An arginine on a loop of the target, the PTS sugar transporter subunit IIB from Bacillales, meets the starting antibody through a salt bridge, a hydrogen bond and contact with an aromatic ring. Around it, loops and helices present a mix of serines, prolines and methionines, along with a lysine.

Target sequence: MNILLCCSAGMSTSLLVNKMEKAASEEGVNAKIQAVATTEVRNHINDVDVVLLGPQVRYLLNDIRKIGDEKGVPVDTINPMHYGSCNGKEVLKAAIQLIGK

Starting antibody Fv: VH: QVQLVQSGAEVKKPGASVKVSCKAFGYTFTDYGIHWVRQAPGQGLEWVGWIDPYYGETNYAQKFQGRVTMTRDTSISTAYMELSRLRSDDTAVYYCARLDYDTLALDIWGQGTMVTVSS VL: DIQMTQSPSSVSASVGDRVTIACRASESIDKFLNWYQQRPGKAPQLLIYAASNLHSGVPSRFSGSGSGTDFTLTINSLQPEDFATYYCQQGLFGTYTFGGGTKLEIK

Co-folded model of the target and the binder:
Amino acid sequence: MNILLCCSAGMSTSLLVNKMEKAASEEGVNAKIQAVATTEVRNHINDVDVVLLGPQVRYLLNDIRKIGDEKGVPVDTINPMHYGSCNGKEVLKAAIQLIGK
Amino acid sequence: QVQLVQSGAEVKKPGASVKVSCKAFGYTFTDYGIHWVRQAPGQGLEWVGWIDPYYGETNYAQKFQGRVTMTRDTSISTAYMELSRLRSDDTAVYYCARLDYDTLALDIWGQGTMVTVSS
Amino acid sequence: DIQMTQSPSSVSASVGDRVTIACRASESIDKFLNWYQQRPGKAPQLLIYAASNLHSGVPSRFSGSGSGTDFTLTINSLQPEDFATYYCQQGLFGTYTFGGGTKLEIK
């Protein structure tokens, strides 16, 4: 599965990707996790199964959902309690749940 | 001029409640977390909990579960911490601090609010 | 909960000295370790985030290192304004935990 994170370019985004990749490996989940700027979402939307927005860009949720809806890709925000503690396991779990609907 | 400005000092009796306010200036209030940290006289820092102002979600230290409530009013960029059933060992300076989601650190602190609990 | 142990609890030093303060986590916290400075009567201020990154405006005489369970804060060439209490802090496991503090006093 292909997971797209939209966050501001910051250290916390790289840490979260690393924690999600570790969680995926530990649970035997085949996941590709990528972080991009919100302006690049259209460039990736055909190649991803879910889009998750960091707290810094939550104000764009409706705009990014319009892009996702055109391609049948679910878009949601990351739980701030999980983002704030860099909880890659819970963020990965939320992504899988969104893909499964 | 990014800053957090807290309400003034409070003197309370045991069993009462206190509500401390924390008003944000110079930034978009809902883009950052708000943590509450207390410091008893002559002691270290103790984490009380935090709130995400965008959704209003909270997480509290286990020690304060059932006695603390954190809320916010986004229309006035203000966070609140209410602590109930006060006892003398709740006497402390209570700080609010901003969580920067990019660094996961508390980068801006309020000036502190002294809460004194005495009979 | 993760326990954070700071050592020493206090240290006396002179202007110009080099001081190292240790922080140890009871479990691995990778690099999720922040340092704060608190001058007497003032609110804490962020110094270092993610073990080794200086917060904006922090003098280069401050440095942080470590990963896993063992972390250090180093102050090179102490200045008069550096006499304060220093706290480490972690937030990885859904709760935030501070070390007990290290008070840096003038010798």

Every structure here is computer-generated, and every outcome is a prediction from scoring those structures rather than a measurement. Each candidate is compared with its parent, the best design so far. Numbering runs sequentially along each chain and follows no antibody convention.

## Candidate 1: heavy-chain N59G

N59G removes the side chain of heavy-chain Asn59, which grazes target Met81 from CDR-H2. The substitution is predicted to be tolerated, with no gain, so the parent stays. Glycine keeps the same faint contact, suggesting that the amide contributes little.

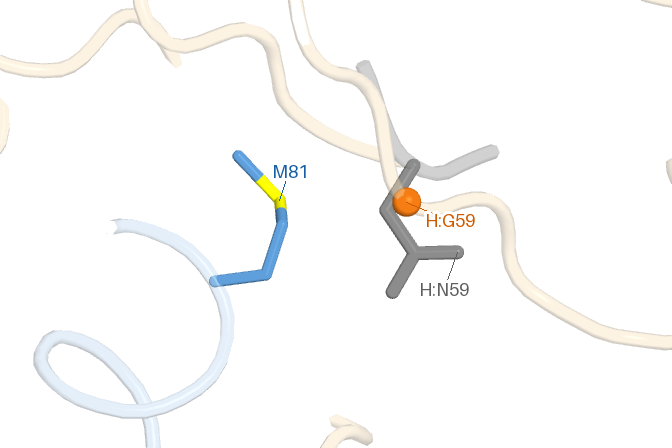
Heavy-chain N59G beside target Met81, with the old side chain gray, the new residue orange and the target blue. Only one of the repeated predictions is pictured each time, with dashes for its possible hydrogen bonds; the text counts only contacts that most of the models share.

## Candidate 2: heavy-chain T30E

Heavy-chain Thr30, in CDR-H1, hydrogen-bonds to target Arg58 through its backbone, and T30E adds a negative charge there. The candidate ranks about level and is set aside. Glutamate keeps the backbone bond but forms no salt bridge. Elsewhere, light-chain Leu92 settles against target Lys19.

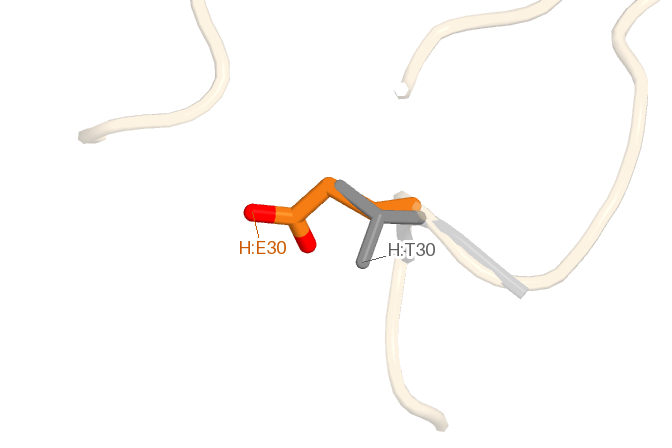
Heavy-chain T30E, with no target residue near enough to draw.

## Candidate 3: heavy-chain Y101E

Y101E replaces heavy-chain Tyr101 in CDR-H3, which lies against target Pro55, Gln56, Tyr83 and Gly84 while its backbone bonds to Ser12. The modelled interface deteriorates sharply, and tyrosine stays. The variant cannot be placed reliably on the target, plausibly because a flexible, charged side chain covers this surface poorly compared with a ring.

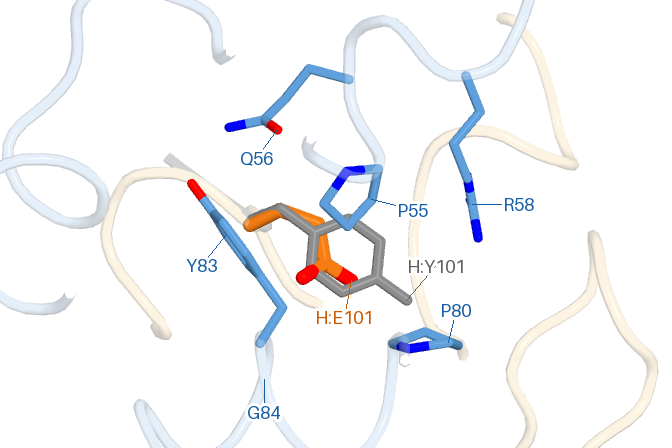
Heavy-chain Y101E overlaid on the parent's pose, among target Pro55, Gln56, Arg58, Pro80, Tyr83 and Gly84.

## Candidate 4: light-chain D30T

In CDR-L1, D30T swaps out light-chain Asp30, the salt-bridge partner of target Lys19. The modelled interaction gets weaker, so aspartate is retained. Threonine only brushes target Leu15 and Lys19, and the lost charge pairing is the likely cost.

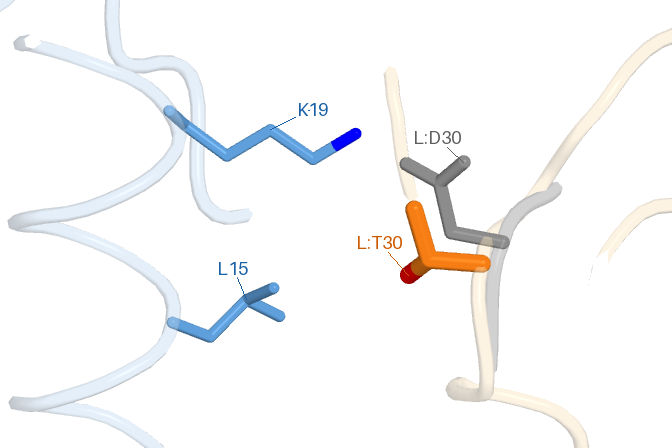
Light-chain D30T near target Leu15 and Lys19.

## Candidate 5: heavy-chain Y101V

Y101V puts a small hydrophobic residue where heavy-chain Tyr101 spans target Pro55, Gln56, Tyr83 and Gly84. It ranks far lower and is dropped. No dependable binding arrangement emerges. Since both valine and glutamate fall short, the position probably needs the ring's reach and flat surface.

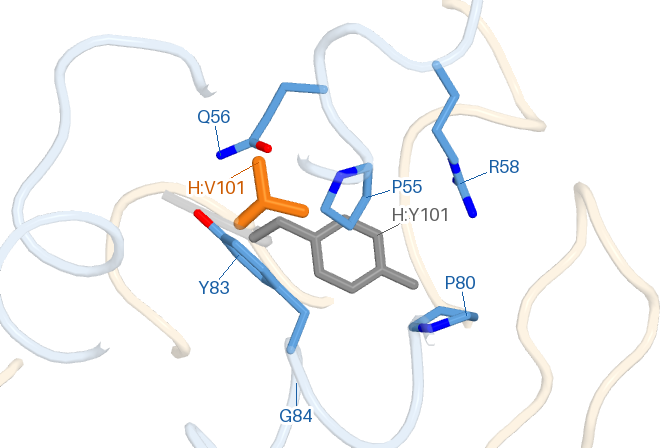
Heavy-chain Y101V overlaid on the parent's pose, among target Pro55, Gln56, Arg58, Pro80, Tyr83 and Gly84.

## Candidate 6: heavy-chain Y54A

Heavy-chain Tyr54, in CDR-H2, rests against target Arg58, and Y54A trims it to a methyl group. This is predicted to be severely damaging, and the parent stands. The variant's placement is uncertain. Aromatic rings pair well with arginine's flat, charged end, support that alanine presumably cannot give.

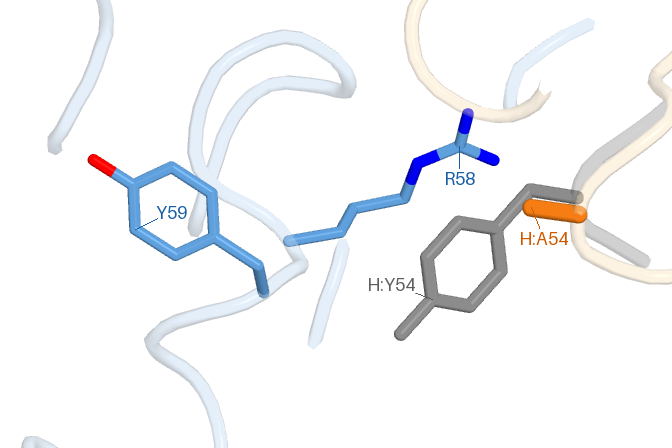
Heavy-chain Y54A with target Arg58 and Tyr59.

## Candidate 7: light-chain N53Q

N53Q lengthens light-chain Asn53, a CDR-L2 residue that just reaches target Met11. The ranking hardly moves, so asparagine remains. Glutamine finds no lasting contact, and there was apparently little to lose.

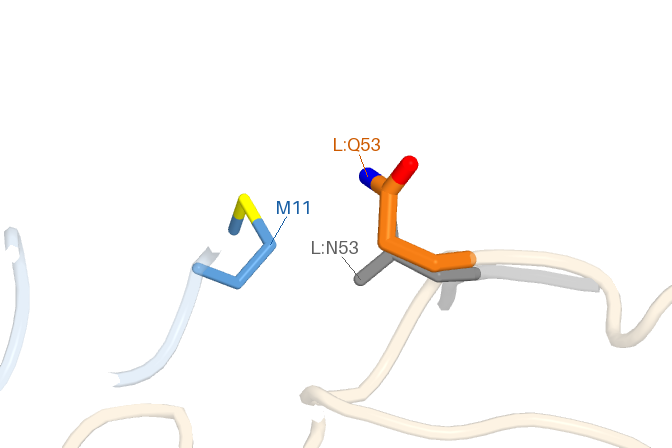
Light-chain N53Q near target Met11.

## Candidate 8: heavy-chain D102L

Heavy-chain Asp102, in CDR-H3, hydrogen-bonds to target Ser8 and Gln56 through its side chain and to Ser12 through its backbone. D102L makes it nonpolar. The candidate is far inferior by the score and is discarded. Its position on the target is unresolved, probably because leucine's side chain cannot accept hydrogen bonds.

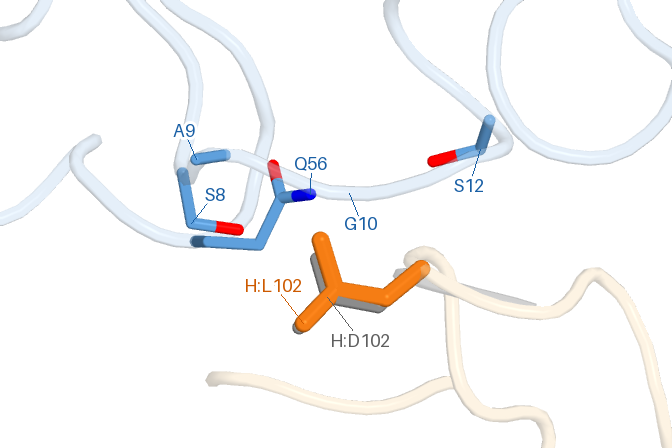
Heavy-chain D102L overlaid on the parent's pose, beside target Ser8, Ala9, Gly10, Ser12 and Gln56.

## Candidate 9: light-chain G94N

G94N adds a side chain to light-chain Gly94, which skims target Ser85 from CDR-L3. The modelled interaction is essentially unchanged, and glycine stays. Asparagine does hydrogen-bond to Ser85, but that may merely replace a bond to water.

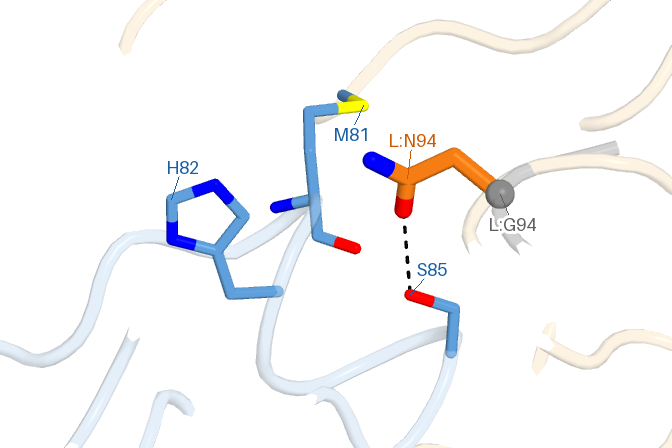
Light-chain G94N with target Met81, His82 and Ser85.

## Candidate 10: heavy-chain T30W

T30W places a bulky ring at heavy-chain Thr30, whose backbone bonds to target Arg58. The prediction is neutral, and the substitution is not kept. Tryptophan preserves that bond and adds no contact.

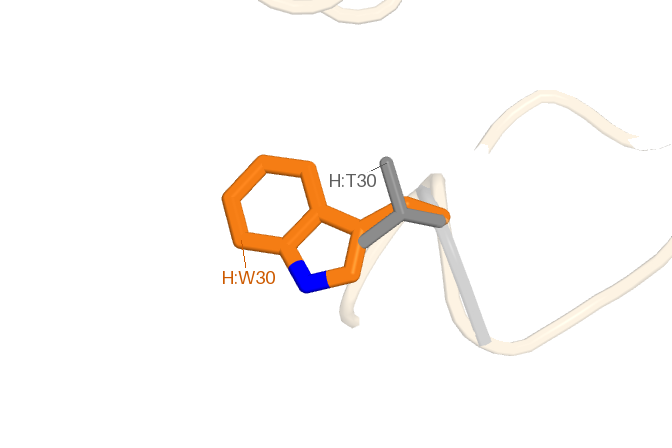
Heavy-chain T30W, with no target residue in drawing range.

## Candidate 11: heavy-chain T30Y

With T30Y, tyrosine takes the place of heavy-chain Thr30, the backbone partner of target Arg58. It ranks alongside the parent, which is retained. The bond persists as it does with glutamate and tryptophan, so side-chain identity seems to matter little here.

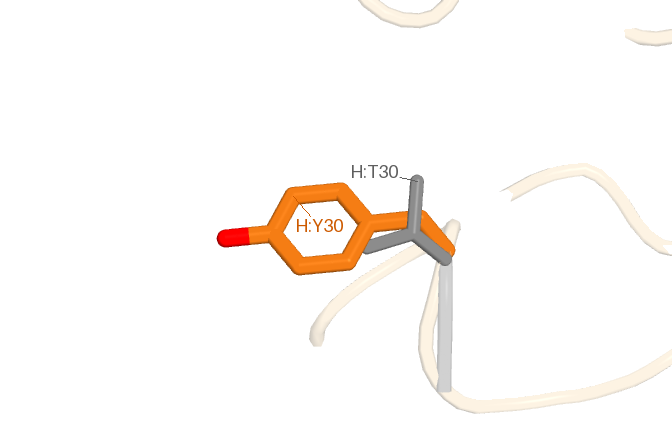
Heavy-chain T30Y, with no target residue close enough to show.

## Candidate 12: heavy-chain Y55W

Y55W enlarges heavy-chain Tyr55 in CDR-H2, which hydrogen-bonds to target Thr77 and leans on Pro80. It is predicted to be tolerated without benefit, so tyrosine stays. Tryptophan gives up those contacts and only grazes target Arg58. The contacts do not explain why this costs so little.

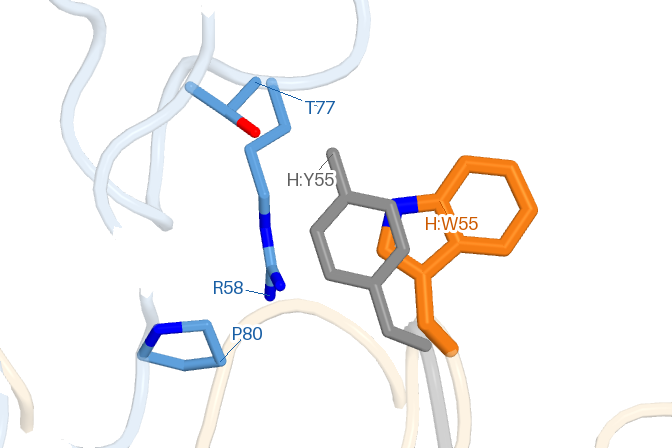
Heavy-chain Y55W among target Arg58, Thr77 and Pro80.

## Candidate 13: light-chain F93D

Light-chain Phe93, in CDR-L3, has no consistent contact with the target, and F93D makes it small and acidic. The candidate ranks higher and becomes the parent. Asp93 merely brushes target Ser85, while light-chain Phe32 loses its contact with target Leu15. Neither accounts for the gain, though a polar residue may suit this loop better.

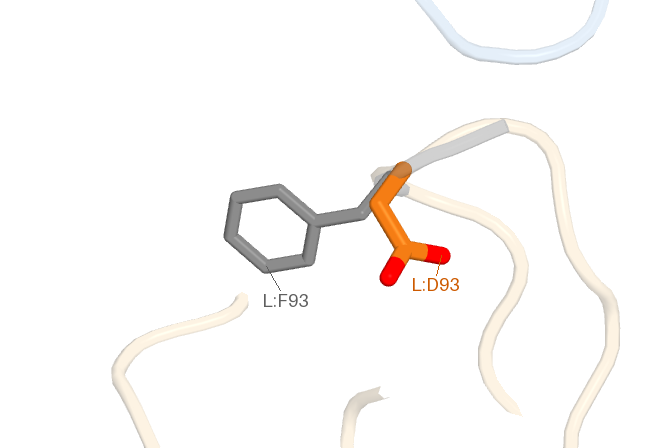
Light-chain F93D, with no target residue near enough to draw.

## Candidate 14: heavy-chain D102Q

In the new parent, heavy-chain Asp102 bonds to target Ser8 and Gln56, and through its backbone to Met11 and Ser12. D102Q substitutes a longer, neutral amide. The modelled interaction gets much weaker, and aspartate stays.

Glutamine keeps the Ser12 bonds and adds one to the backbone of target Ala9, but touches Ser8 and Gln56 without hydrogen-bonding and loses the Met11 bond. Heavy-chain Tyr55 also lets go of target Arg58, Thr77 and Pro80. Together with the leucine result, this suggests that the site needs aspartate's charge, its short reach, or both.

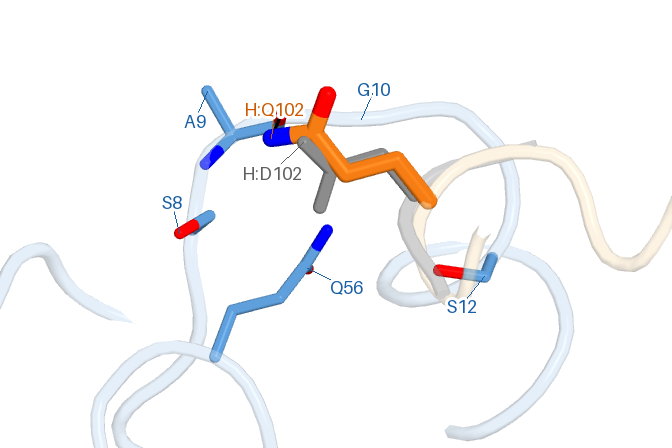
Heavy-chain D102Q beside target Ser8, Ala9, Gly10, Ser12 and Gln56.

## Candidate 15: heavy-chain L104V

L104V shortens heavy-chain Leu104, a CDR-H3 residue nestled against target Ser12, Tyr83 and Gly84. The modelled interface deteriorates greatly, so leucine is kept. Valine reaches only Ser12 and probably leaves a gap. Heavy-chain Tyr101 picks up contact with target Gly84, and the backbone of light-chain Gly94 bonds to target Ser85, evidently without compensating.

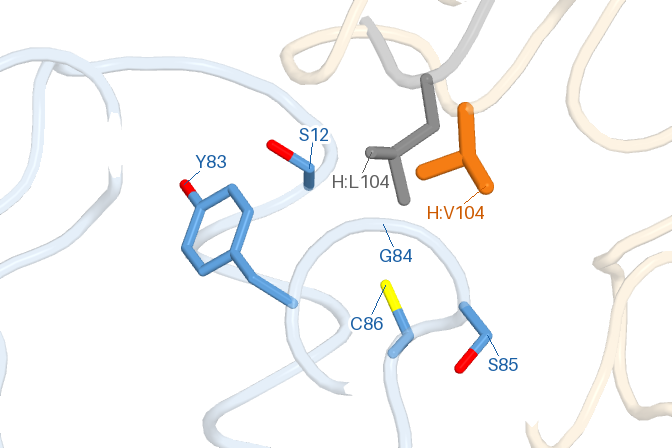
Heavy-chain L104V with target Ser12, Tyr83, Gly84, Ser85 and Cys86.

## Candidate 16: heavy-chain E57Y

In this parent, heavy-chain Glu57 of CDR-H2 makes only glancing contact with target Asn79, Pro80 and Met81. E57Y introduces a ring. The result is superior by the score and is carried forward alongside light-chain F93D. Tyrosine sits snugly against the same residues, likely because an aromatic face suits proline and methionine better than a carboxylate does.

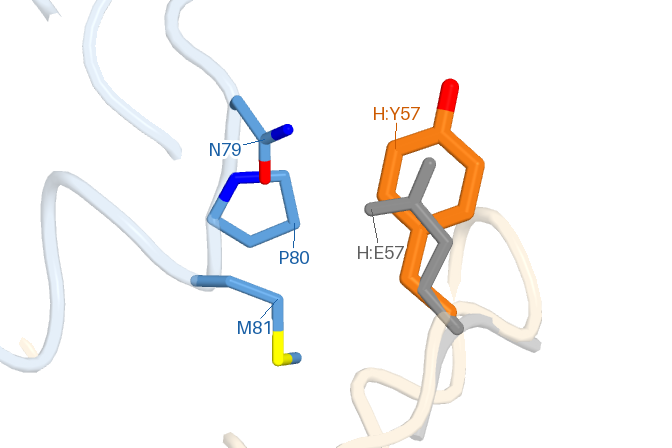
Heavy-chain E57Y with target Asn79, Pro80 and Met81.

## Candidate 17: light-chain L92D

L92D puts a charge at light-chain Leu92, which lightly touches target Lys19, Ser85 and Cys86 from CDR-L3. The substitution is predicted to be advantageous and is kept. Asp92 forms a salt bridge with Lys19, the probable source of the gain, although light-chain Ala50 also gains contact with target Met11.

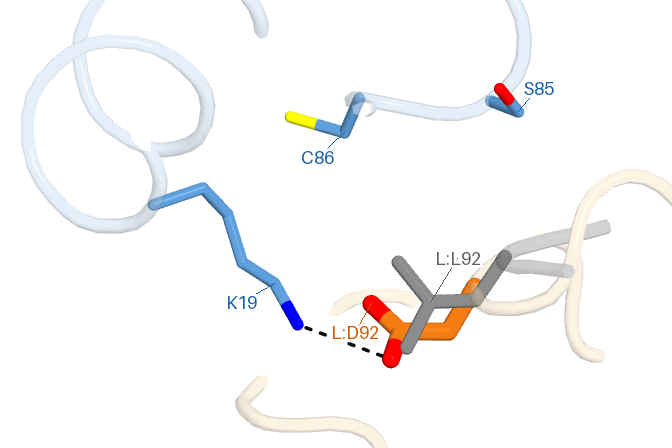
Light-chain L92D near target Lys19, Ser85 and Cys86.

## What the predictions favor

Candidate 17 is the best overall. It combines heavy-chain E57Y with light-chain L92D/F93D, ranks far higher than the start, and has a confidently modelled interface.

Final sequence: VH: QVQLVQSGAEVKKPGASVKVSCKAFGYTFTDYGIHWVRQAPGQGLEWVGWIDPYYGYTNYAQKFQGRVTMTRDTSISTAYMELSRLRSDDTAVYYCARLDYDTLALDIWGQGTMVTVSS VL: DIQMTQSPSSVSASVGDRVTIACRASESIDKFLNWYQQRPGKAPQLLIYAASNLHSGVPSRFSGSGSGTDFTLTINSLQPEDFATYYCQQGDDGTYTFGGGTKLEIK

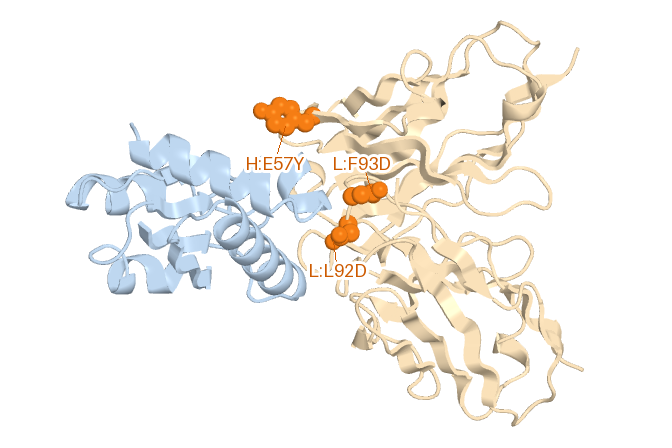
The final complex, with the target pale blue, the antibody pale orange and side chains that differ from the start as orange spheres.

The predictions favor an interface carried by heavy-chain CDR-H3: the broad ring of Tyr101 against target Pro55, Gln56 and Tyr83, the short carboxylate of Asp102 bonded to target Ser8 and Gln56, and the full length of Leu104 reaching target Tyr83 and Gly84. In CDR-H2, they favor aromatic rings, with heavy-chain Tyr54 against target Arg58 and heavy-chain Tyr57 over target Asn79, Pro80 and Met81.

On the light chain, they favor negative charge near target Lys19. Light-chain Asp92 supplies that salt bridge in the final model, where light-chain Asp30 instead hydrogen-bonds to target Asn18. Aspartate also outranks phenylalanine at light-chain position 93, for unclear reasons.

The substitutions tried at heavy-chain positions 30, 55 and 59 and light-chain positions 53 and 94 make little predicted difference. The changes to avoid, by these predictions, are removing the rings of heavy-chain Tyr54 or Tyr101, shortening heavy-chain Leu104, and replacing heavy-chain Asp102 or the acidic partner of target Lys19 with a neutral residue.